# Editing an antibody Fv against glycerophosphoryl diester phosphodiesterase

The target was glycerophosphoryl diester phosphodiesterase from Pseudomonadota, possibly a single domain of it.

Target sequence (residues named without a prefix): MPRGLLLDTLWSGWLETALTLDCIAVVCNQDLWDGSSVTQARSAGLRLLAYTVNDEWAAQRLTALGIDGIITDRVDLFAPAAG

Starting Fv (heavy chain H: and light chain L:, each numbered sequentially): VH: EVQLQESGPSLVKPSQTLSLTCSVTGDSITSGYWSWIRKFPGNKLEYMGYIYYSGRTYYHPSLKSRISITRDTSKNQYYLQLNSVTTEDTATYYCASDPDYVWGAGTTVTVSS VL: DIVLTQSPATLSVTPGDSVSLSCRASQSINSLLHWYQQKSHESPRLLIKYATTRLSGIPSRFSGSGSGTDFTLSINSVETEDFGMYFCQQLFTSPLTFGGGTKLEIK

Backbone model:
Amino acid sequence: MPRGLLLDTLWSGWLETALTLDCIAVVCNQDLWDGSSVTQARSAGLRLLAYTVNDEWAAQRLTALGIDGIITDRVDLFAPAAG
Amino acid sequence: EVQLQESGPSLVKPSQTLSLTCSVTGDSITSGYWSWIRKFPGNKLEYMGYIYYSGRTYYHPSLKSRISITRDTSKNQYYLQLNSVTTEDTATYYCASDPDYVWGAGTTVTVSS
Amino acid sequence: DIVLTQSPATLSVTPGDSVSLSCRASQSINSLLHWYQQKSHESPRLLIKYATTRLSGIPSRFSGSGSGTDFTLSINSVETEDFGMYFCQQLFTSPLTFGGGTKLEIK
Repeated sequence: MPRGLLLDTLWSGWLETALTLDCIAVVCNQDLWDGSSVTQARSAGLRLLAYTVNDEWAAQRLTALGIDGIITDRVDLFAPAAG
Repeated sequence: EVQLQESGPSLVKPSQTLSLTCSVTGDSITSGYWSWIRKFPGNKLEYMGYIYYSGRTYYHPSLKSRISITRDTSKNQYYLQLNSVTTEDTATYYCASDPDYVWGAGTTVTVSS
Repeated sequence: DIVLTQSPATLSVTPGDSVSLSCRASQSINSLLHWYQQKSHESPRLLIKYATTRLSGIPSRFSGSGSGTDFTLSINSVETEDFGMYFCQQLFTSPLTFGGGTKLEIK
């Protein structure tokens, strides 16, 4: 079963732990993603998810950073990809 | 319409604490990032830090030992406290919203004996 | 810290001229760059977000381009109300930083 590492903080060794556990994704609180953390996780081949993204401004920022997906309560604002 | 208004003293003595208030109307500070930014004489801008909707804060590393950003969500206000000021802290201080891209009018603070 | 270098420091033009203002980042910042205008005695106003997206209410003569490290704010047919300071800001990583500014002034 594919695994994701769920993070509330970027504690020391989070990336190494994700790789040791054979995770395919890292799921972070949205305010933890920035250019540095995205670059690190992307370079390791992980999918990057953010939670809980309920505002369009936050989704726009995360898209510009290159996040792969969001977890949201606002299904009225954020439609699944049509393709 | 979102509006931000800075308030506080215009003159502070060296070694004292600078305290500013940002009053926000038209949006709740429980969403987005709420920032303090200052402009020095000579037009240099410095992003001092922010308080995130969760209450988490982020501070510029050069200020980390003496800055505090706090909020009162019931008043829809957030605050800057900068300890141990020197004349180098003389600047125009702005509060700003990251979700609405709106800045306050700014308040000029002079640090002088 | 990511350094944003704006050039030129001052750009003197006649109304009606078209101009380009440069912002260069010390490392790639994707498209996480904002452009602000600040006129005398006013607070900064956001013109362009995420390198290319013009905010509602900003005249169409303003446009942004670029990604990675090299960014440009273009003003097609400068009007007298456009004179003032222009700043870029990166939002890629903390600390968030601003460029040193370009002063757009009348020739």

All structures and changes in binding described here were predicted by computation, and none was measured.

## Mutant 1: L:S31K/L:Y50L

The predicted affinity of L:S31K/L:Y50L trailed far behind that of the starting design. In CDR-L1, L:S31 had only grazed the target's A64, whereas L:Y50 in CDR-L2 had rested against the helical residues Q60, R61 and A64.

The mutant could not be placed reliably on the target, so its contacts were unknown. Losing the broad aromatic ring was a plausible cause, but the two edits could not be judged separately. Neither was kept.

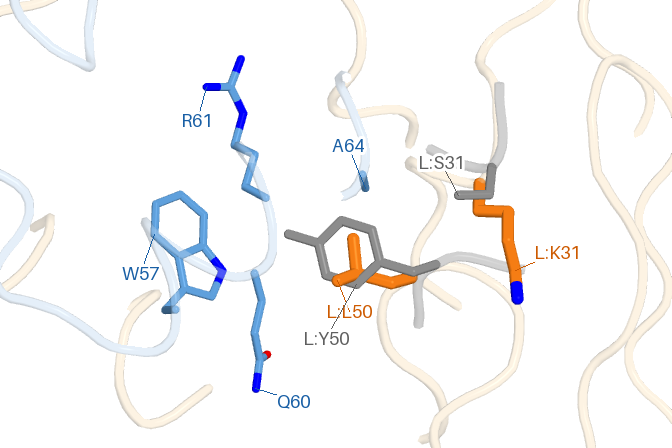
Close-up of L:S31K/L:Y50L, with old side chains in gray, new ones in orange and target residues W57, Q60, R61 and A64 in blue. Throughout, dashed lines are the polar contacts of just the one model drawn; some don't hold up in repeat predictions, and the text doesn't count them.

## Mutant 2: L:Y50E

The L:Y50E mutant was expected to bind far less avidly than the starting design. A flexible, charged side chain replaced the ring that had covered Q60, R61 and A64, and again no dependable pose emerged. Glutamate can pair with arginine, but the result suggested that this patch needed a packing surface more than a countercharge for R61. The tyrosine stayed.

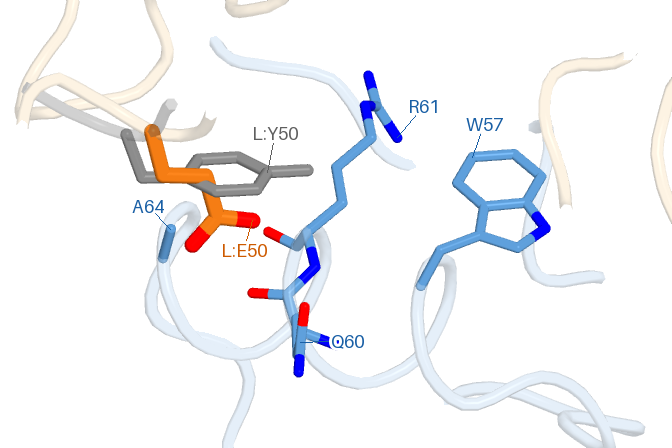
L:Y50E with target residues W57, Q60, R61 and A64.

## Mutant 3: L:F92L

With L:F92L in CDR-L3, computed binding was about level with that of the starting design. The phenylalanine had lain against G35 and shared a backbone-to-backbone hydrogen bond with it. Leucine met R61 and L65 instead, and the whole pose shifted.

H:Y33 gained hydrogen bonds to Q30 and D55, while H:P99 left W57 and both L:N30 and L:L32 lost contacts with A64. Gains and losses apparently cancelled, and the edit was not adopted.

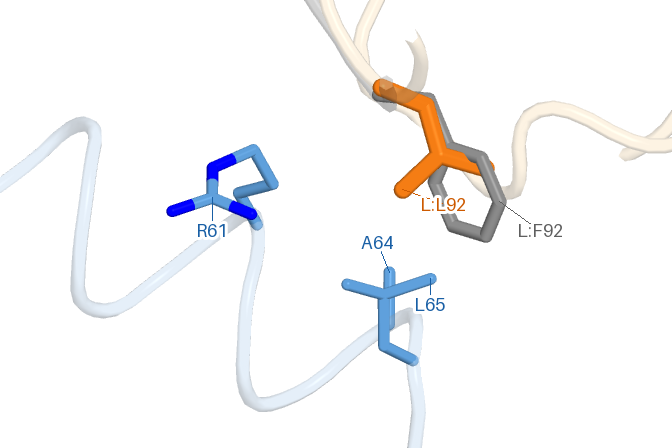
L:F92L with target residues R61, A64 and L65, the old binder overlaid on the new pose.

## Mutant 4: L:L96F

Introduced into the starting design, L:L96F produced a gain in predicted binding. This CDR-L3 leucine had made no lasting contact with the target, but phenylalanine reached R61. Nearby, the backbone of L:L91 gained a hydrogen bond to R61, and L:F92 settled against L65.

An aromatic face is a good partner for arginine's flat, positively charged end, which may explain the benefit. This mutant became the best design so far.

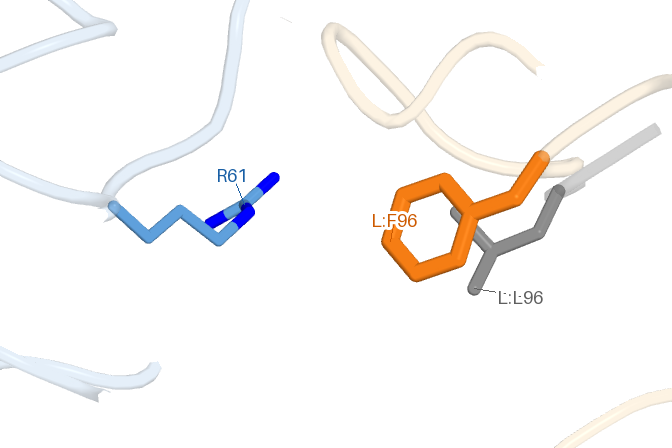
L:L96F with target residue R61.

## Mutant 5: L:S31N

According to the model, L:S31N probably left recognition of the target intact. In the best design so far, this CDR-L1 serine had no consistent partner, and asparagine merely brushed A64. Exchanging small polar residues at the rim seemed to matter little, so serine was retained.

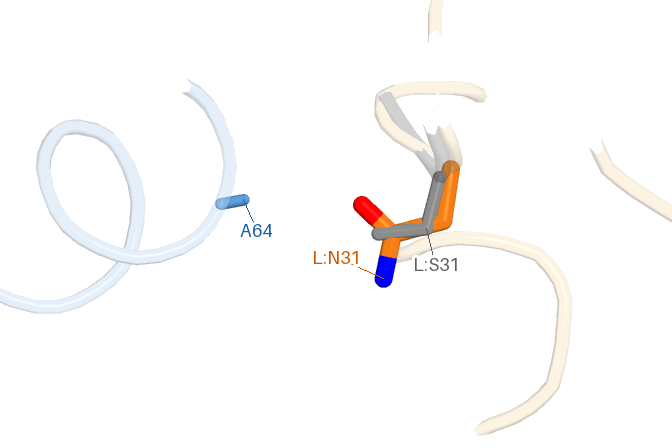
L:S31N with target residue A64.

## Mutant 6: L:F92M

For L:F92M, the affinity prediction pointed down from the best design so far. Methionine preserved the backbone hydrogen bonds to G35 and R61 and still lay against G35, but it lost the phenylalanine's contact with L65. Elsewhere, H:Y33 gained a hydrogen bond to Q30, and H:D98 came close to the similarly charged D55.

A flexible chain may have filled this space less well than a rigid ring, and charge repulsion may have added to the cost. The edit was dropped.

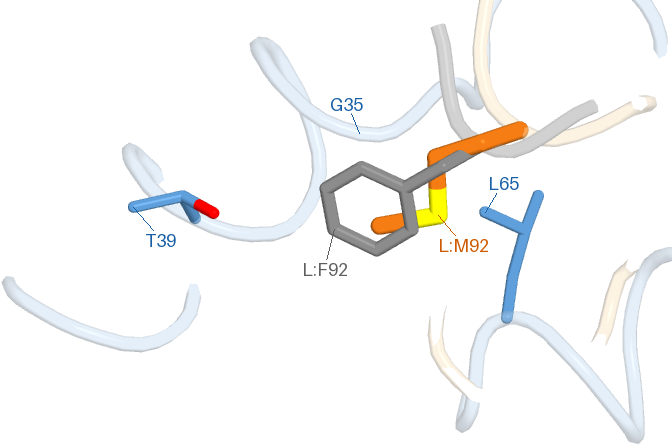
L:F92M with target residues G35, T39 and L65.

## Mutant 7: L:F92S

The modelled affinity of L:F92S fell far short of that of the best design so far. Serine kept both backbone hydrogen bonds but packed against neither G35 nor L65, and L:N30 lost its hydrogen bond to the A64 backbone. Main-chain bonding apparently could not make up for the missing nonpolar bulk, and phenylalanine remained.

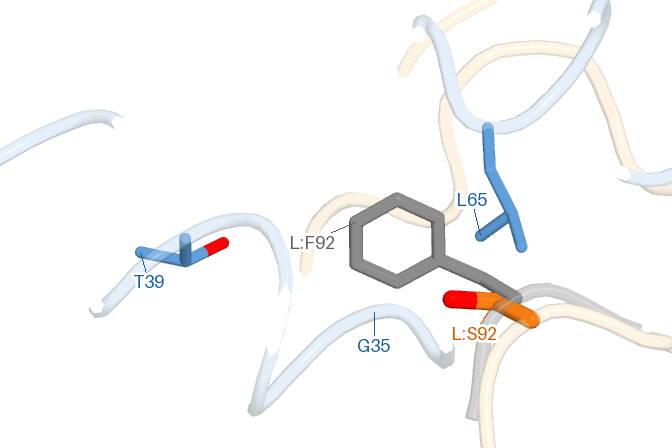
L:F92S with target residues G35, T39 and L65.

## Mutant 8: H:P99S

The H:P99S mutant was predicted to bind more avidly than the best design so far. The CDR-H3 proline had leaned on W57, and serine traded that contact for a hydrogen bond to D55. H:Y33 gained a hydrogen bond to Q30 and packing against A58, and H:Y52 bonded to D31, although L:N30 released the A64 backbone.

Unlike proline, serine can donate hydrogen bonds to a carboxylate, and its freer backbone may also have helped the heavy chain settle. The edit was carried forward alongside L:L96F.

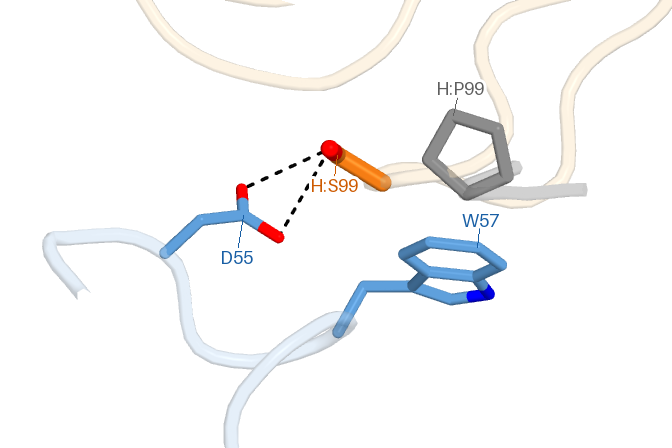
H:P99S with target residues D55 and W57.

## Mutant 9: H:D98F

With H:D98F in CDR-H3, predicted binding was flat relative to the best design so far. Aspartate had packed against W57 and hydrogen-bonded to it through its own backbone. Phenylalanine kept only the packing, and L:L91 no longer rested on R61. The larger hydrophobic side chain found no new partner and was not kept.

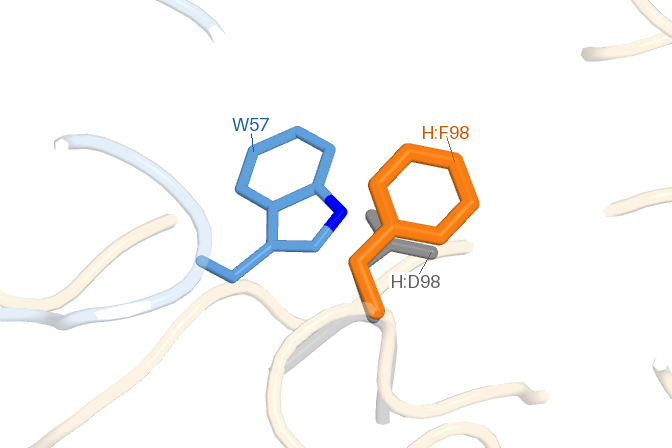
H:D98F with target residue W57.

## Mutant 10: H:Y33I

Placed in the best design so far, H:Y33I produced a loss in computed binding. The CDR-H1 tyrosine had hydrogen-bonded to Q30 while lying against W57 and A58, and isoleucine retained only W57. Also lost were the hydrogen bond from H:Y52 to D31, the salt bridge from H:R56 to D8 and the packing of L:L91 against R61.

Being shorter and lacking a hydroxyl, isoleucine presumably could not span both the polar and nonpolar partners. The edit was discarded.

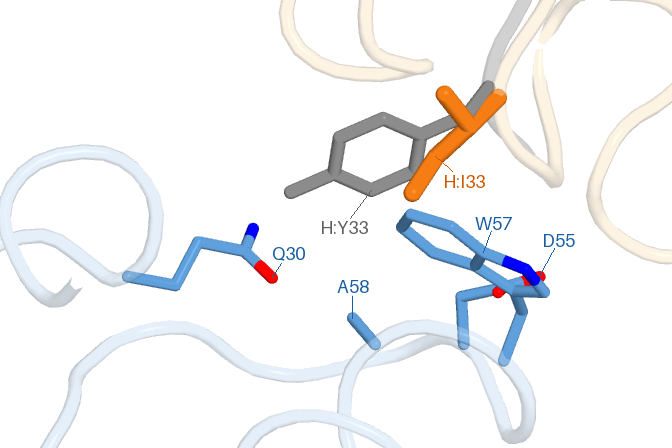
H:Y33I with target residues Q30, D55, W57 and A58.

## Mutant 11: H:Y33D/L:F92L

In the model, H:Y33D/L:F92L probably impaired recognition severely compared with the best design so far. It removed one ring from Q30, W57 and A58 and another from G35 and L65, and no trustworthy pose was found.

An aspartate near D55 might have been repelled, but without a reliable structure the blame could not be divided between the edits. Both were left behind.

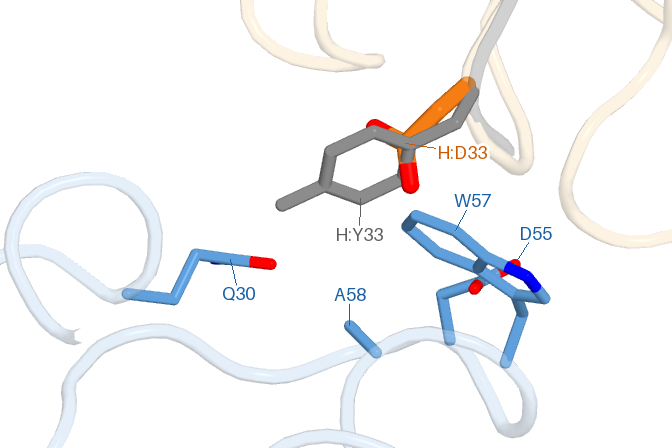
H:Y33D with target residues Q30, D55, W57 and A58, the mutant overlaid on the earlier design's pose.

## Mutant 12: H:D98M

For H:D98M, the affinity prediction stayed about where it was for the best design so far. Like phenylalanine, methionine maintained packing against W57, while the backbone hydrogen bond to W57 and the packing of L:L91 against R61 disappeared. Three very different side chains had now performed similarly, suggesting a tolerant position. Aspartate was retained.

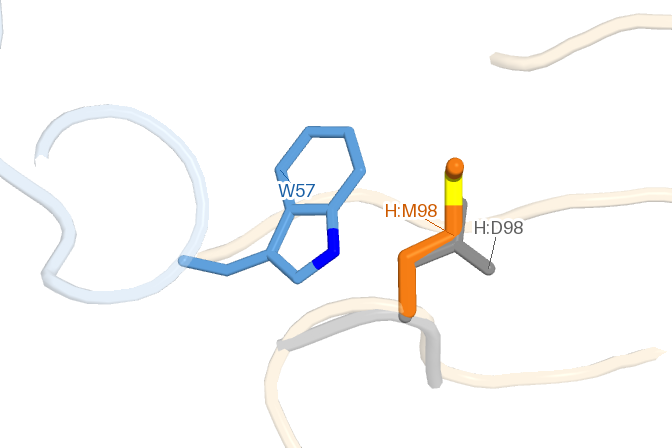
H:D98M with target residue W57.

## Mutant 13: L:S94K

The predicted affinity of L:S94K roughly equalled that of the best design so far. The CDR-L3 serine had hardly reached D34. Lysine hydrogen-bonded to the backbone of D31 and, through its own backbone, to D34.

These added bonds brought no clear benefit, perhaps because polar groups must give up water to form them and a long side chain must give up mobility. The mutant was set aside.

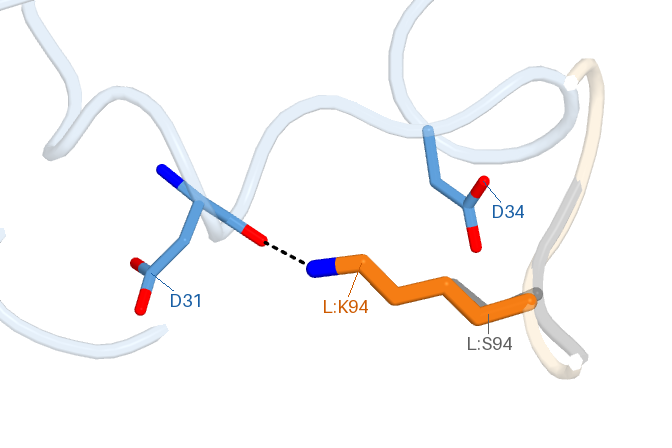
L:S94K with target residues D31 and D34.

## Mutant 14: L:T93Y/L:S94K

The L:T93Y/L:S94K mutant was expected to bind more avidly than the best design so far. In CDR-L3, L:T93 had hydrogen-bonded to the G35 backbone, whereas tyrosine lay across G35 and S36. L:K94 repeated its bonds to D31 and D34, and H:Y52 switched its hydrogen bond from D31 to N29.

Because L:S94K alone had been neutral, the gain probably came from the tyrosine, by itself or together with the lysine. Small residues such as glycine and serine leave a helix surface open for a ring to cover. Both edits were carried forward.

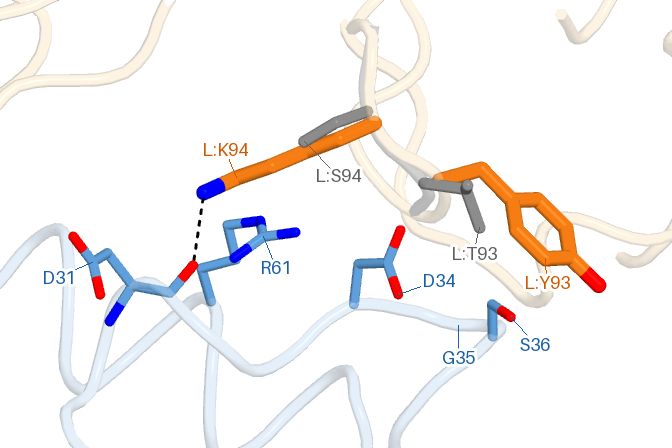
L:T93Y/L:S94K with target residues D31, D34, G35, S36 and R61.

## Mutant 15: H:Y50N/L:L91K

With H:Y50N/L:L91K, modelled binding was sharply down from the best design so far. H:Y50 in CDR-H2 had only skimmed D31, and asparagine found no stable partner. In CDR-L3, lysine kept the backbone hydrogen bond to R61 but lost the leucine's packing against W57 and R61. Contacts also rearranged elsewhere: H:S99 gained W57, for example, while H:Y33 lost A58.

Putting a positive charge beside R61 in place of a hydrophobic contact was a likely cost, though neither edit was tested alone. Neither was kept.

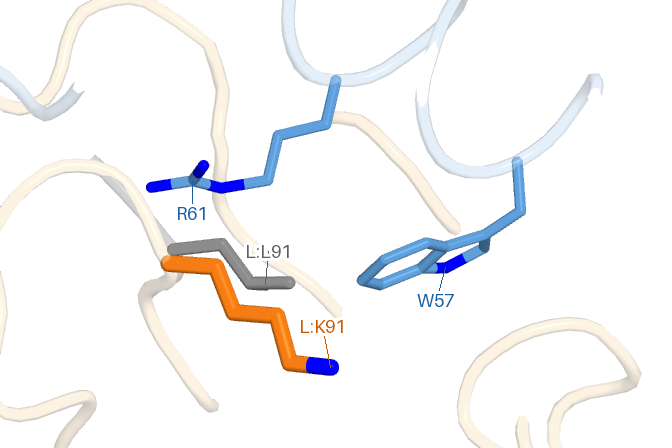
L:L91K with target residues W57 and R61.

## Mutant 16: L:F92L

Introduced into the best design so far, L:F92L produced a large loss in predicted binding. Leucine still touched L65 but gave up the packing and backbone hydrogen bond at G35, turning to R61 and A64. H:Y50 gained contacts with D31 and W57, but H:R56 lost its salt bridge to D31 and H:D98 its backbone bond to W57.

The same edit had been neutral in the starting design. By now CDR-L3 made more contacts around G35, so moving away may have cost more. An edit tolerated in one background need not be tolerated in another, and this one was rejected.

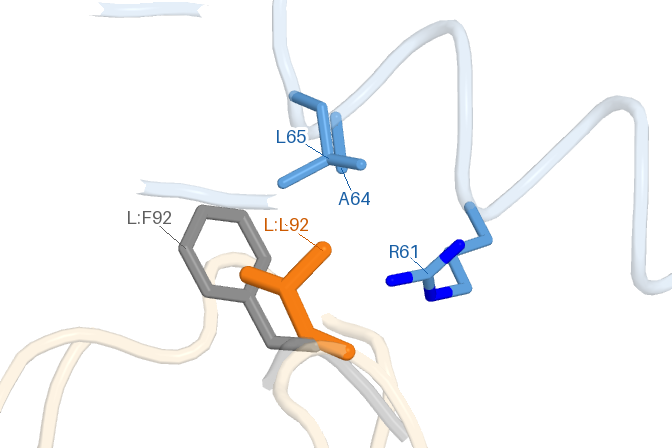
L:F92L with target residues R61, A64 and L65, the old binder superimposed on the new pose.

## Mutant 17: H:Y50I/H:Y52R

According to the model, H:Y50I/H:Y52R probably weakened recognition greatly relative to the best design so far. In CDR-H2, isoleucine lost the faint touch of H:Y50 on D31. Arginine reproduced the hydrogen bond of H:Y52 to N29 and its packing against Q30 and D31, and added a salt bridge to D31.

However, H:Y53 stopped packing against N54 and D55, and the packing of H:Y33 moved from Q30 to D55. Disturbing these neighbours may have outweighed the salt bridge, although the contacts did not fully explain so large a drop. The pair was not adopted.

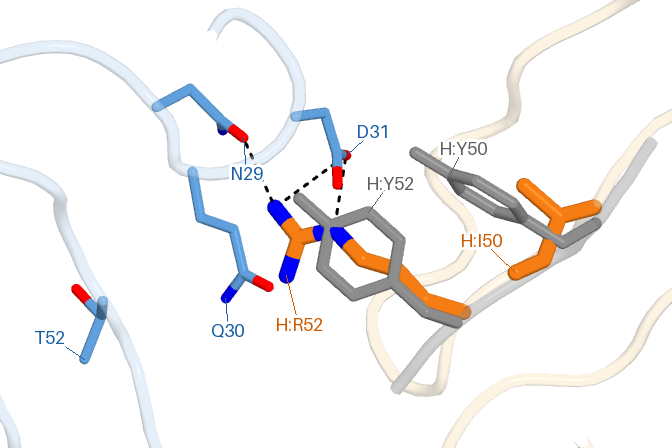
H:Y50I/H:Y52R with target residues N29, Q30, D31 and T52.

## The final design and what the target favored

The best design overall was mutant 14, which carried H:P99S/L:T93Y/L:S94K/L:L96F. It was predicted to bind far better than the starting Fv, with a confidently modelled interface.

Final sequence: VH: EVQLQESGPSLVKPSQTLSLTCSVTGDSITSGYWSWIRKFPGNKLEYMGYIYYSGRTYYHPSLKSRISITRDTSKNQYYLQLNSVTTEDTATYYCASDSDYVWGAGTTVTVSS VL: DIVLTQSPATLSVTPGDSVSLSCRASQSINSLLHWYQQKSHESPRLLIKYATTRLSGIPSRFSGSGSGTDFTLSINSVETEDFGMYFCQQLFYKPFTFGGGTKLEIK

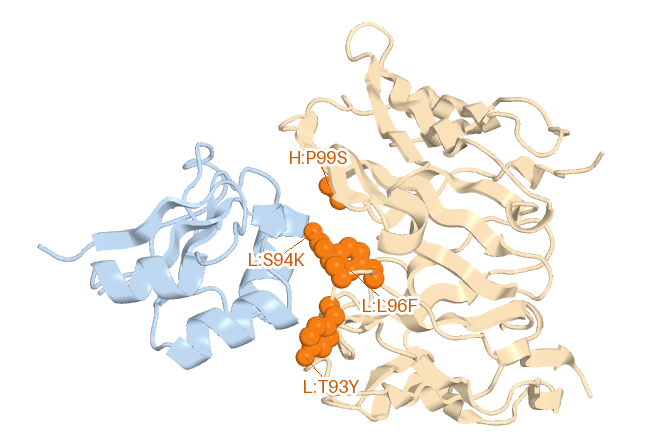
The whole final complex, with the target in pale blue, the binder in pale orange and side chains that differ from the start as orange spheres.

Along the target helix from W57 to L65, the predictions favored aromatic and hydrophobic cover: tyrosine at L:50, phenylalanine at L:96 against R61, and probably leucine at L:91. Around G35 and S36 they favored rings again, with phenylalanine at L:92 spanning G35 and L65, and tyrosine at L:93 accompanied by lysine at L:94.

On the heavy-chain side, they favored hydrogen-bonding residues: tyrosine at H:33, linking Q30 with W57 and A58, and serine at H:99 for D55. H:Y52, H:Y53 and H:R56 held the polar patch that includes D8, N29, Q30 and D31, although none was edited alone. L:31 and H:98 tolerated the edits tried but gained nothing from them.

The predictions argued against replacing the interface rings with smaller, flexible or charged side chains, and probably against placing a positive charge beside R61. An extra hydrogen bond or salt bridge did not ensure better predicted binding, particularly when neighbouring packing was lost.